Antibody mutations against an actinomycete DUF3107 domain protein

The site on this DUF3107 domain-containing protein from Actinomycetes posed a mixed chemical problem. Its strands and helices presented hydrophobic side chains, which favor burial, alongside charged side chains and backbone groups, which need polar partners once water is displaced. All structures and effects on binding described here were computed rather than measured, and may be mistaken.

Target: MEVKIGVLHTGREITIESEAAPEEVERAVSDSVASGSPLRLVDAKGTVFLVPAAVVGYVEIGSARKGGVGFGNL

Starting antibody Fv: VH: EVKLDETGGGLVQPGRPMKLSCVASGFTFSESVMNWVRQSPEKGLEWVAQINSKSDNYETYYSDSVKGRFTISRDDSKSSVYLQMNNLRVEDMGIYYCTGFEGVYQYWGQGTSVTVSS VL: DVVMTQTPLSLPVSLGDQASISCRSSQSYKKYIIKFDIRWYLQKPGQSPKVLIYKVSNRESGVPDRFSGSGSGTDFTLKISRVEAEDLGVYFCSQEFRHIMTFGGGTKLEIK

Residues are numbered sequentially along each chain, and those not labelled heavy-chain or light-chain belong to the target. The starting antibody had no reliable modelled pose. Each mutant was compared with the parent, the best design up to that point.

Light-chain Phe97 to Val, in CDR-L3, was predicted to be harmless. The valine lay against Tyr58, but the parent's uncertain placement left no earlier contacts to compare. The mutation was not kept.

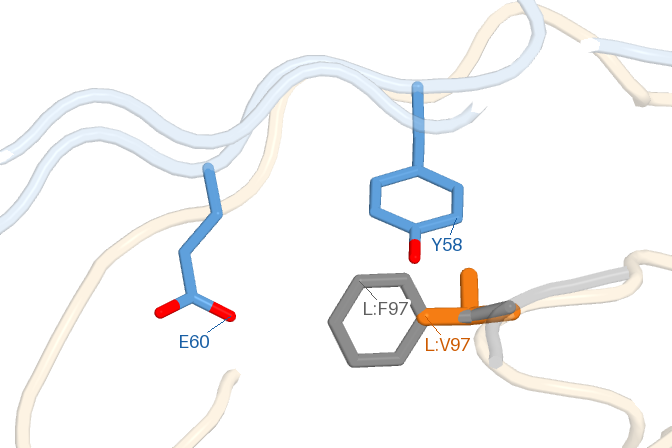
Light-chain Phe97 to Val near Tyr58 and Glu60, with the old side chain gray, the new one orange and target residues blue. Only one of the repeated predictions is pictured each time, with dashes for its possible hydrogen bonds; the discussion ignores those that don't recur across predictions.

Light-chain Ile33 to Val, in CDR-L1, together with light-chain Phe97 to Tyr was expected to help, and this mutant became the parent. A defined pose emerged in which both new residues rested on Tyr58, the valine also touched Glu60, and the tyrosine hydrogen-bonded to Glu60. A ring with a hydroxyl plausibly suited this aromatic and acidic surface, though neither mutation was tested alone.

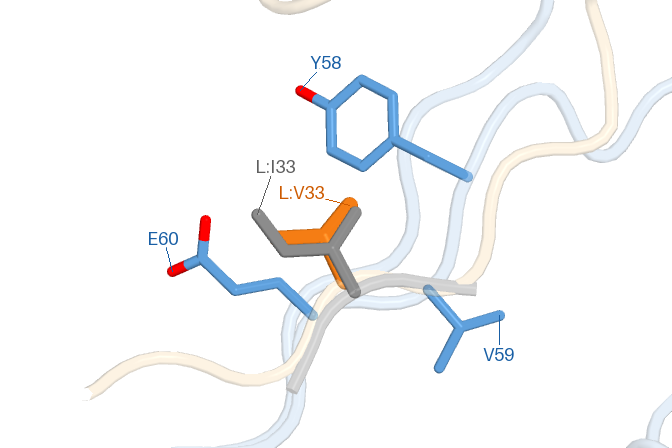
Light-chain Ile33 to Val beside Tyr58, Val59 and Glu60.

With light-chain Tyr29 to Glu and Lys31 to Arg, the modelled interaction got weaker, and the parent stayed. The arginine reproduced the lysine's salt bridge to Glu60, while the glutamate only grazed Phe71 from a position that had made no consistent contact. Added negative charge near an acidic surface may have been unfavorable, but the contacts showed no clear cause.

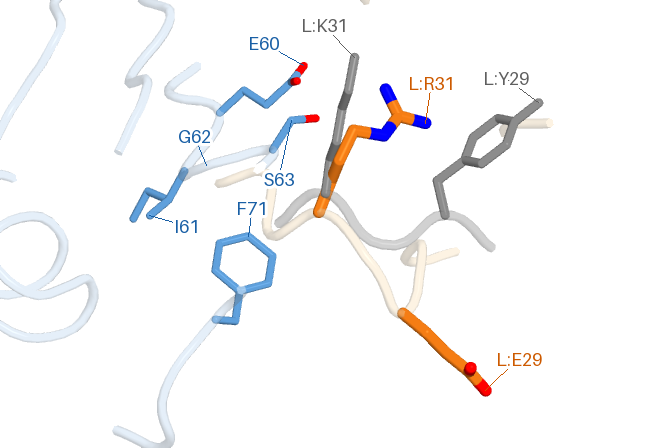
Light-chain Lys31 to Arg and Tyr29 to Glu, with Glu60, Ile61 and Phe71.

Light-chain Asp37 to Asn was predicted to be harmful and was dropped. The aspartate had packed against Leu8, hydrogen-bonded to His9 and paired its backbone with Gly57. Although asparagine is nearly the same shape, the mutant could not be placed reliably on the target.

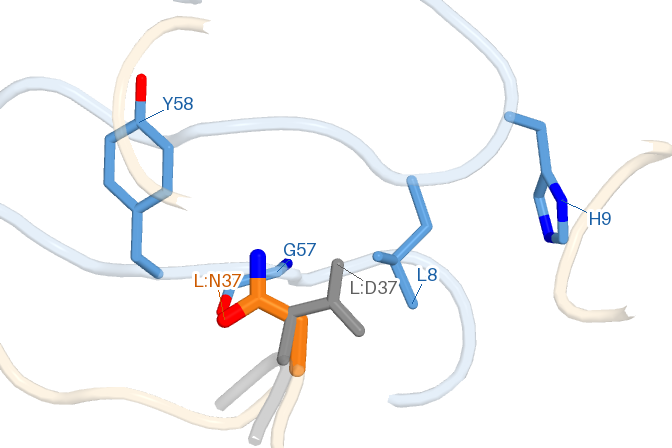
Light-chain Asp37 to Asn near Leu8, His9 and Gly57.

Combining light-chain Val33 to Glu with Ile34 to Val was expected to hurt badly, so neither was kept. In the parent, light-chain Val33 lay on Tyr58 and Glu60, while light-chain Ile34 packed against Val29 and made a backbone hydrogen bond with Val59. The mutant had no dependable pose. Repulsion from Glu60 and reduced hydrophobic bulk at Val29 were both plausible causes.

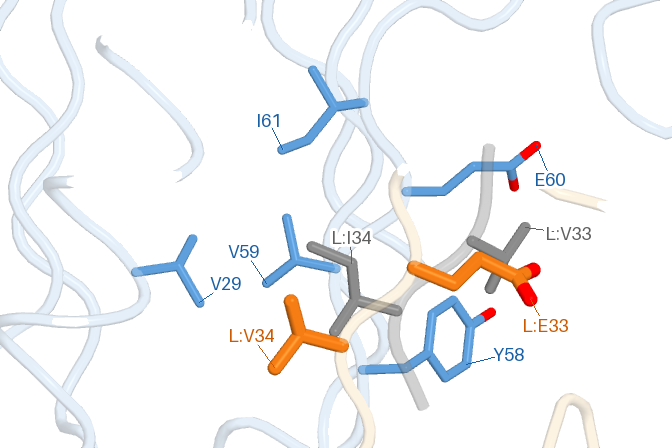
Light-chain Ile34 to Val and Val33 to Glu, with Val29, Tyr58, Val59 and Glu60.

Light-chain Asp37 to Gly left the modelled interaction about the same, and the parent was retained. Glycine gave up the Leu8 and His9 contacts but preserved the backbone bond to Gly57. Elsewhere, heavy-chain Asp56 traded a hydrogen bond to the Gly11 backbone for a salt bridge with Arg12, and light-chain Tyr32 lost its hydrogen bond to Glu26. The aspartate side chain thus seemed dispensable, which left the asparagine result unexplained.

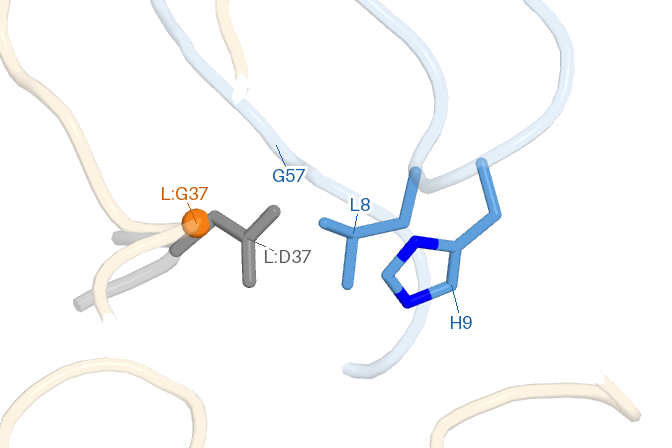
Light-chain Asp37 to Gly near Leu8, His9 and Gly57.

Light-chain Tyr32 to Lys plus Arg98 to Lys was predicted to be helpful, and both were carried forward. At light-chain position 32, a salt bridge replaced the hydrogen bond to Glu26, and the backbone bond to Ile61 survived, although packing against Phe71 and Gly72 was lost. Light-chain Lys98, like the arginine, paired with Glu13 and sat near the like-charged Lys4, but it also reached Glu60. Better charge pairing probably explained the gain, which could not be assigned to either mutation.

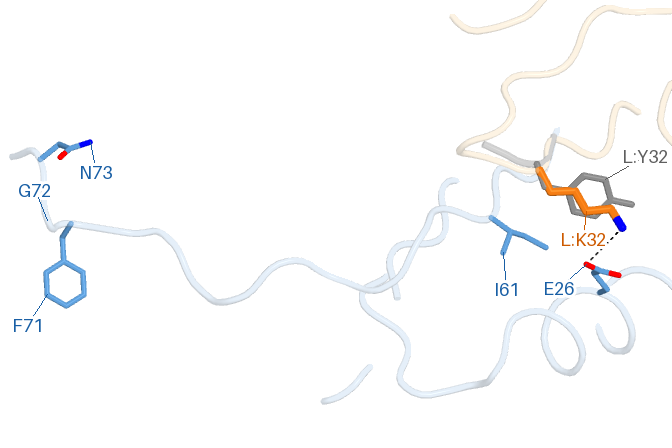
Light-chain Tyr32 to Lys, with Glu26, Ile61, Phe71 and Gly72.

Light-chain Lys55 to Arg, in CDR-L2, was predicted to be neutral and was not adopted. The lysine had lain against Leu8 and hydrogen-bonded to the backbones of Ala53 and Ala54. Arginine kept the Leu8 contact and the Ala54 bond, and added packing on Ala54 while losing the Ala53 bond, apparently an even trade.

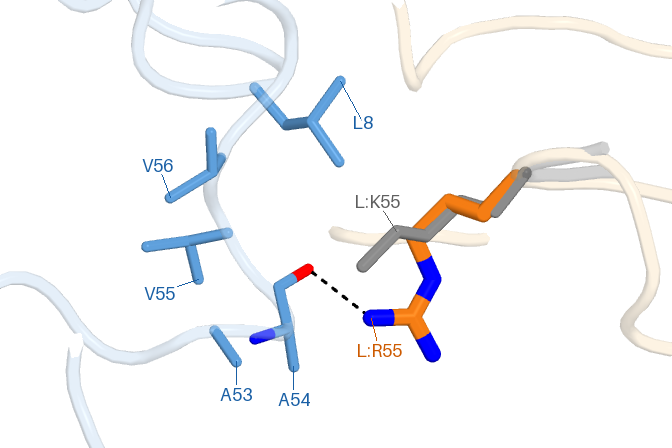
Light-chain Lys55 to Arg near Leu8, Ala53 and Ala54.

The modelled interaction got stronger with light-chain Lys35 to Ile, which gave the next parent. Both side chains only brushed Gly57 and Tyr58, so direct contact did not explain the gain, although light-chain Lys98 now packed against Tyr58. Isoleucine favors an extended backbone and may have steadied this stretch of CDR-L1 along the target strand.

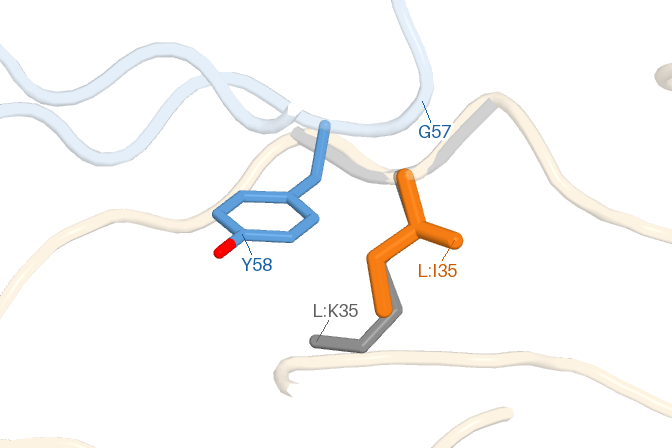
Light-chain Lys35 to Ile beside Gly57 and Tyr58.

Light-chain Ile34 to Val with Tyr97 to Trp was predicted to be very harmful, and the parent stood. Valine still touched Val29 and bonded to the Val59 backbone, and tryptophan still engaged Tyr58 and Glu60. Nearby, light-chain Phe36 gained contact with Val59, and light-chain Lys55 lost its bond to Ala53. These small shifts hardly accounted for so large a loss. Both mutants containing light-chain Val34 had fared very poorly, which cast suspicion on the shorter side chain without isolating it.

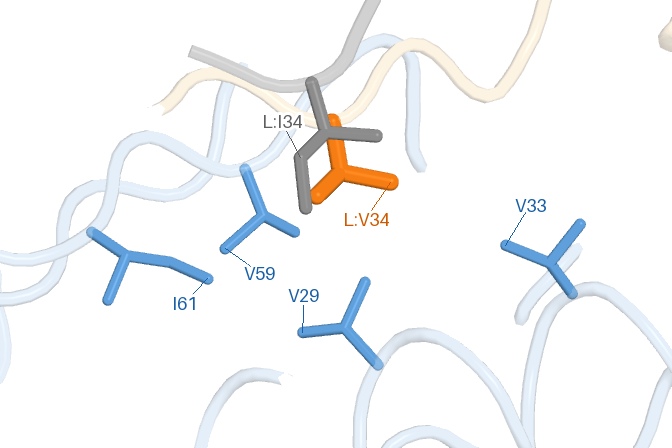
Light-chain Ile34 to Val among Val29, Val33, Val59 and Ile61.

Light-chain Phe36 to Leu was expected to help and was carried forward. Leucine met the same Val29, Val33, Val56 and Gly57 as phenylalanine and kept the backbone bond to Gly57. Light-chain Ile34 gained packing against Glu26, and light-chain Lys55 gained a hydrogen bond to the Val56 backbone. The smaller, branched side chain may have fitted the valine cluster better and let its neighbors settle.

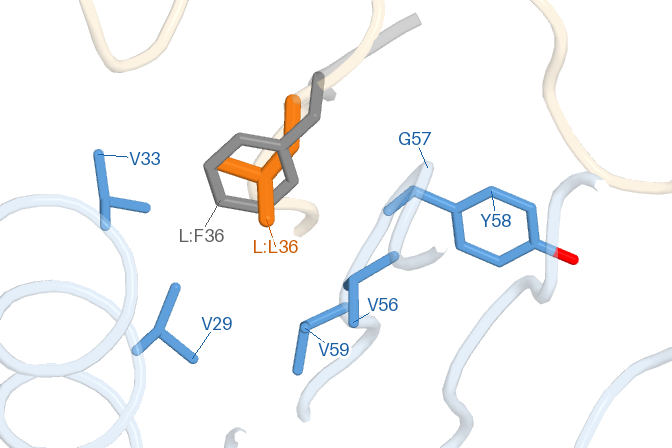
Light-chain Phe36 to Leu among Val29, Val33, Val56 and Gly57.

Light-chain Leu36 to Met made the modelled interaction much weaker and was discarded. Methionine had the same partners as leucine, and light-chain Lys55 even added contact with Ala54, so the contacts offered no explanation. With phenylalanine also trailing leucine, shape seemed to matter beyond hydrophobicity, and a flexible, unbranched chain may have filled the space poorly.

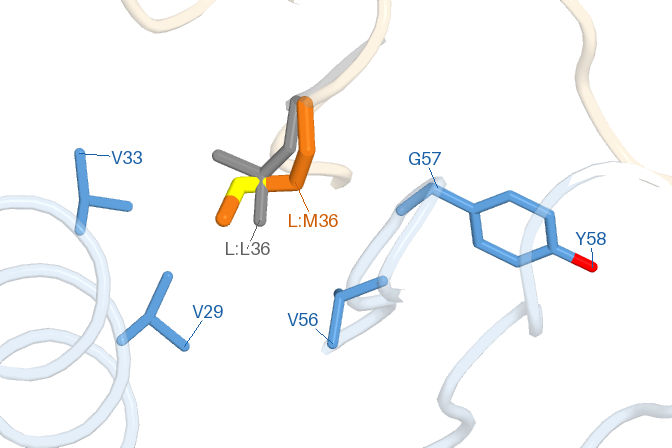
Light-chain Leu36 to Met among Val29, Val33, Val56 and Gly57.

Heavy-chain Val33 to Leu, in CDR-H1, combined with light-chain Leu36 to Met was expected to hurt, and the parent was unchanged. The heavy-chain valine had only skimmed His9 and Thr10, whereas leucine packed against His9, and the methionine again preserved the contacts at its position. The loss was smaller than with methionine alone, hinting that the heavy-chain leucine partly compensated.

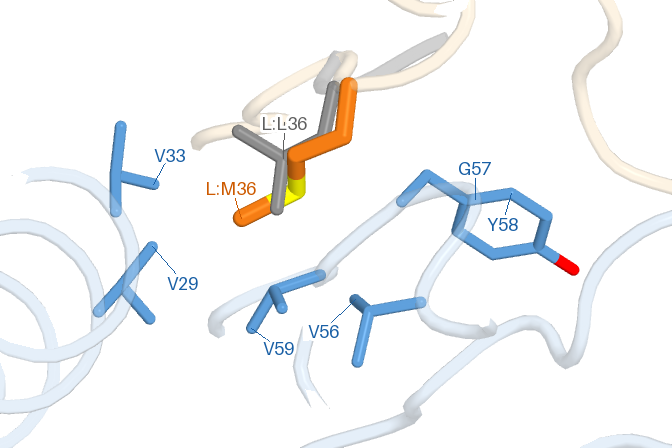
Light-chain Leu36 to Met, with Val29, Val33, Val56 and Val59.

For light-chain Lys55 to Asn, the modelled interaction got weaker, so lysine stayed. It had packed against Leu8 and bonded to the backbones of Ala53 and Val56, while asparagine reached only the Ala54 backbone. Since arginine had been tolerated, this position appeared to need a long, positive side chain that could cross Leu8 and reach backbone carbonyls.

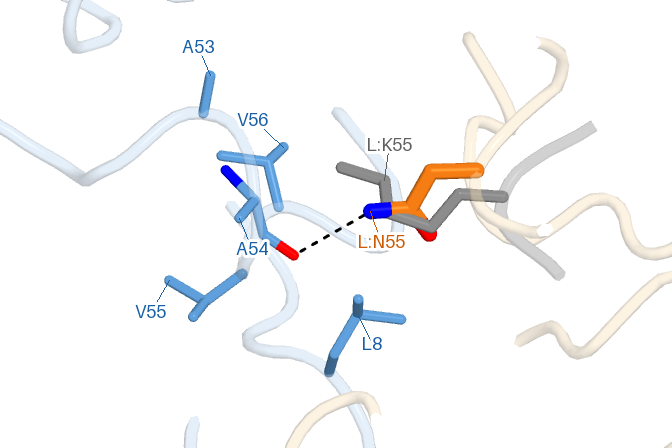
Light-chain Lys55 to Asn near Leu8, Ala53, Ala54 and Val56.

Light-chain Lys55 to Arg with Tyr97 to Trp was predicted to be harmful and was not kept. Arginine retained the lysine's contacts and added packing and a backbone-directed hydrogen bond at Ala54. Tryptophan stayed on Tyr58 but lacked the tyrosine's hydrogen bond to Glu60. Because arginine had been neutral in an earlier parent, tryptophan was the likelier cause, though it was never tested alone.

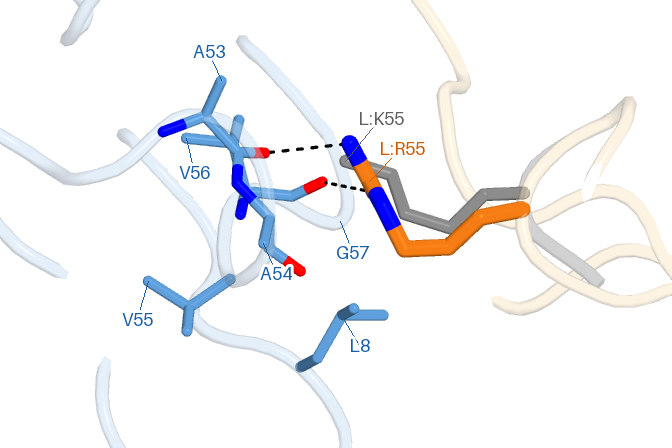
Light-chain Lys55 to Arg, with Leu8, Ala53, Ala54 and Val56.

The best design overall was the parent that arose from light-chain Phe36 to Leu. It also carried light-chain Lys32, Val33, Ile35, Tyr97 and Lys98. Its predicted binding was far better than that of the starting antibody, although confidence in the modelled interface was only moderate.

Final antibody Fv: VH: EVKLDETGGGLVQPGRPMKLSCVASGFTFSESVMNWVRQSPEKGLEWVAQINSKSDNYETYYSDSVKGRFTISRDDSKSSVYLQMNNLRVEDMGIYYCTGFEGVYQYWGQGTSVTVSS VL: DVVMTQTPLSLPVSLGDQASISCRSSQSYKKKVIILDIRWYLQKPGQSPKVLIYKVSNRESGVPDRFSGSGSGTDFTLKISRVEAEDLGVYFCSQEYKHIMTFGGGTKLEIK

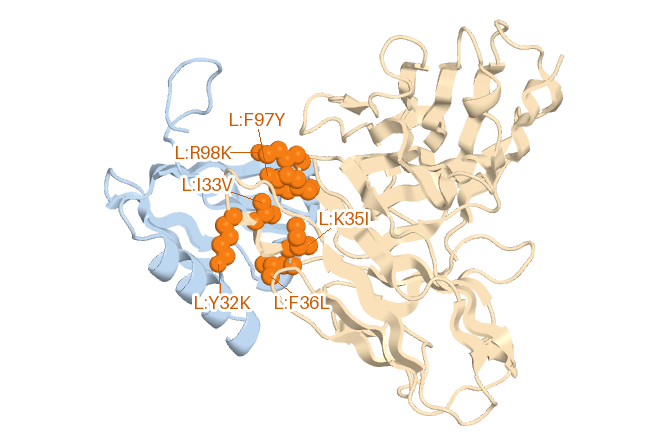
The final complex, with the target pale blue, the antibody pale orange and side chains that differ from the start as orange spheres.

The predictions favored an interface built on CDR-L1 running along the target strand, with light-chain residues 32, 34, 36 and 37 making backbone hydrogen bonds to Ile61, Val59 and Gly57. Branched hydrophobic residues suited this stretch: light-chain Ile34 against Val29, Leu36 in the valine cluster, and Ile35 between them. Around that core, the favored design placed light-chain lysines 31, 32 and 98 against Glu60, Glu26 and Glu13, light-chain Tyr97 against Tyr58 and Glu60, and heavy-chain Asp56 against Arg12. Light-chain position 55 called for a long basic side chain across Leu8. The predictions disfavored methionine at light-chain 36 and asparagine at light-chain 37 or 55. On the less certain evidence of paired mutations, they also argued against glutamate at light-chain 29 or 33, valine at light-chain 34 and tryptophan at light-chain 97.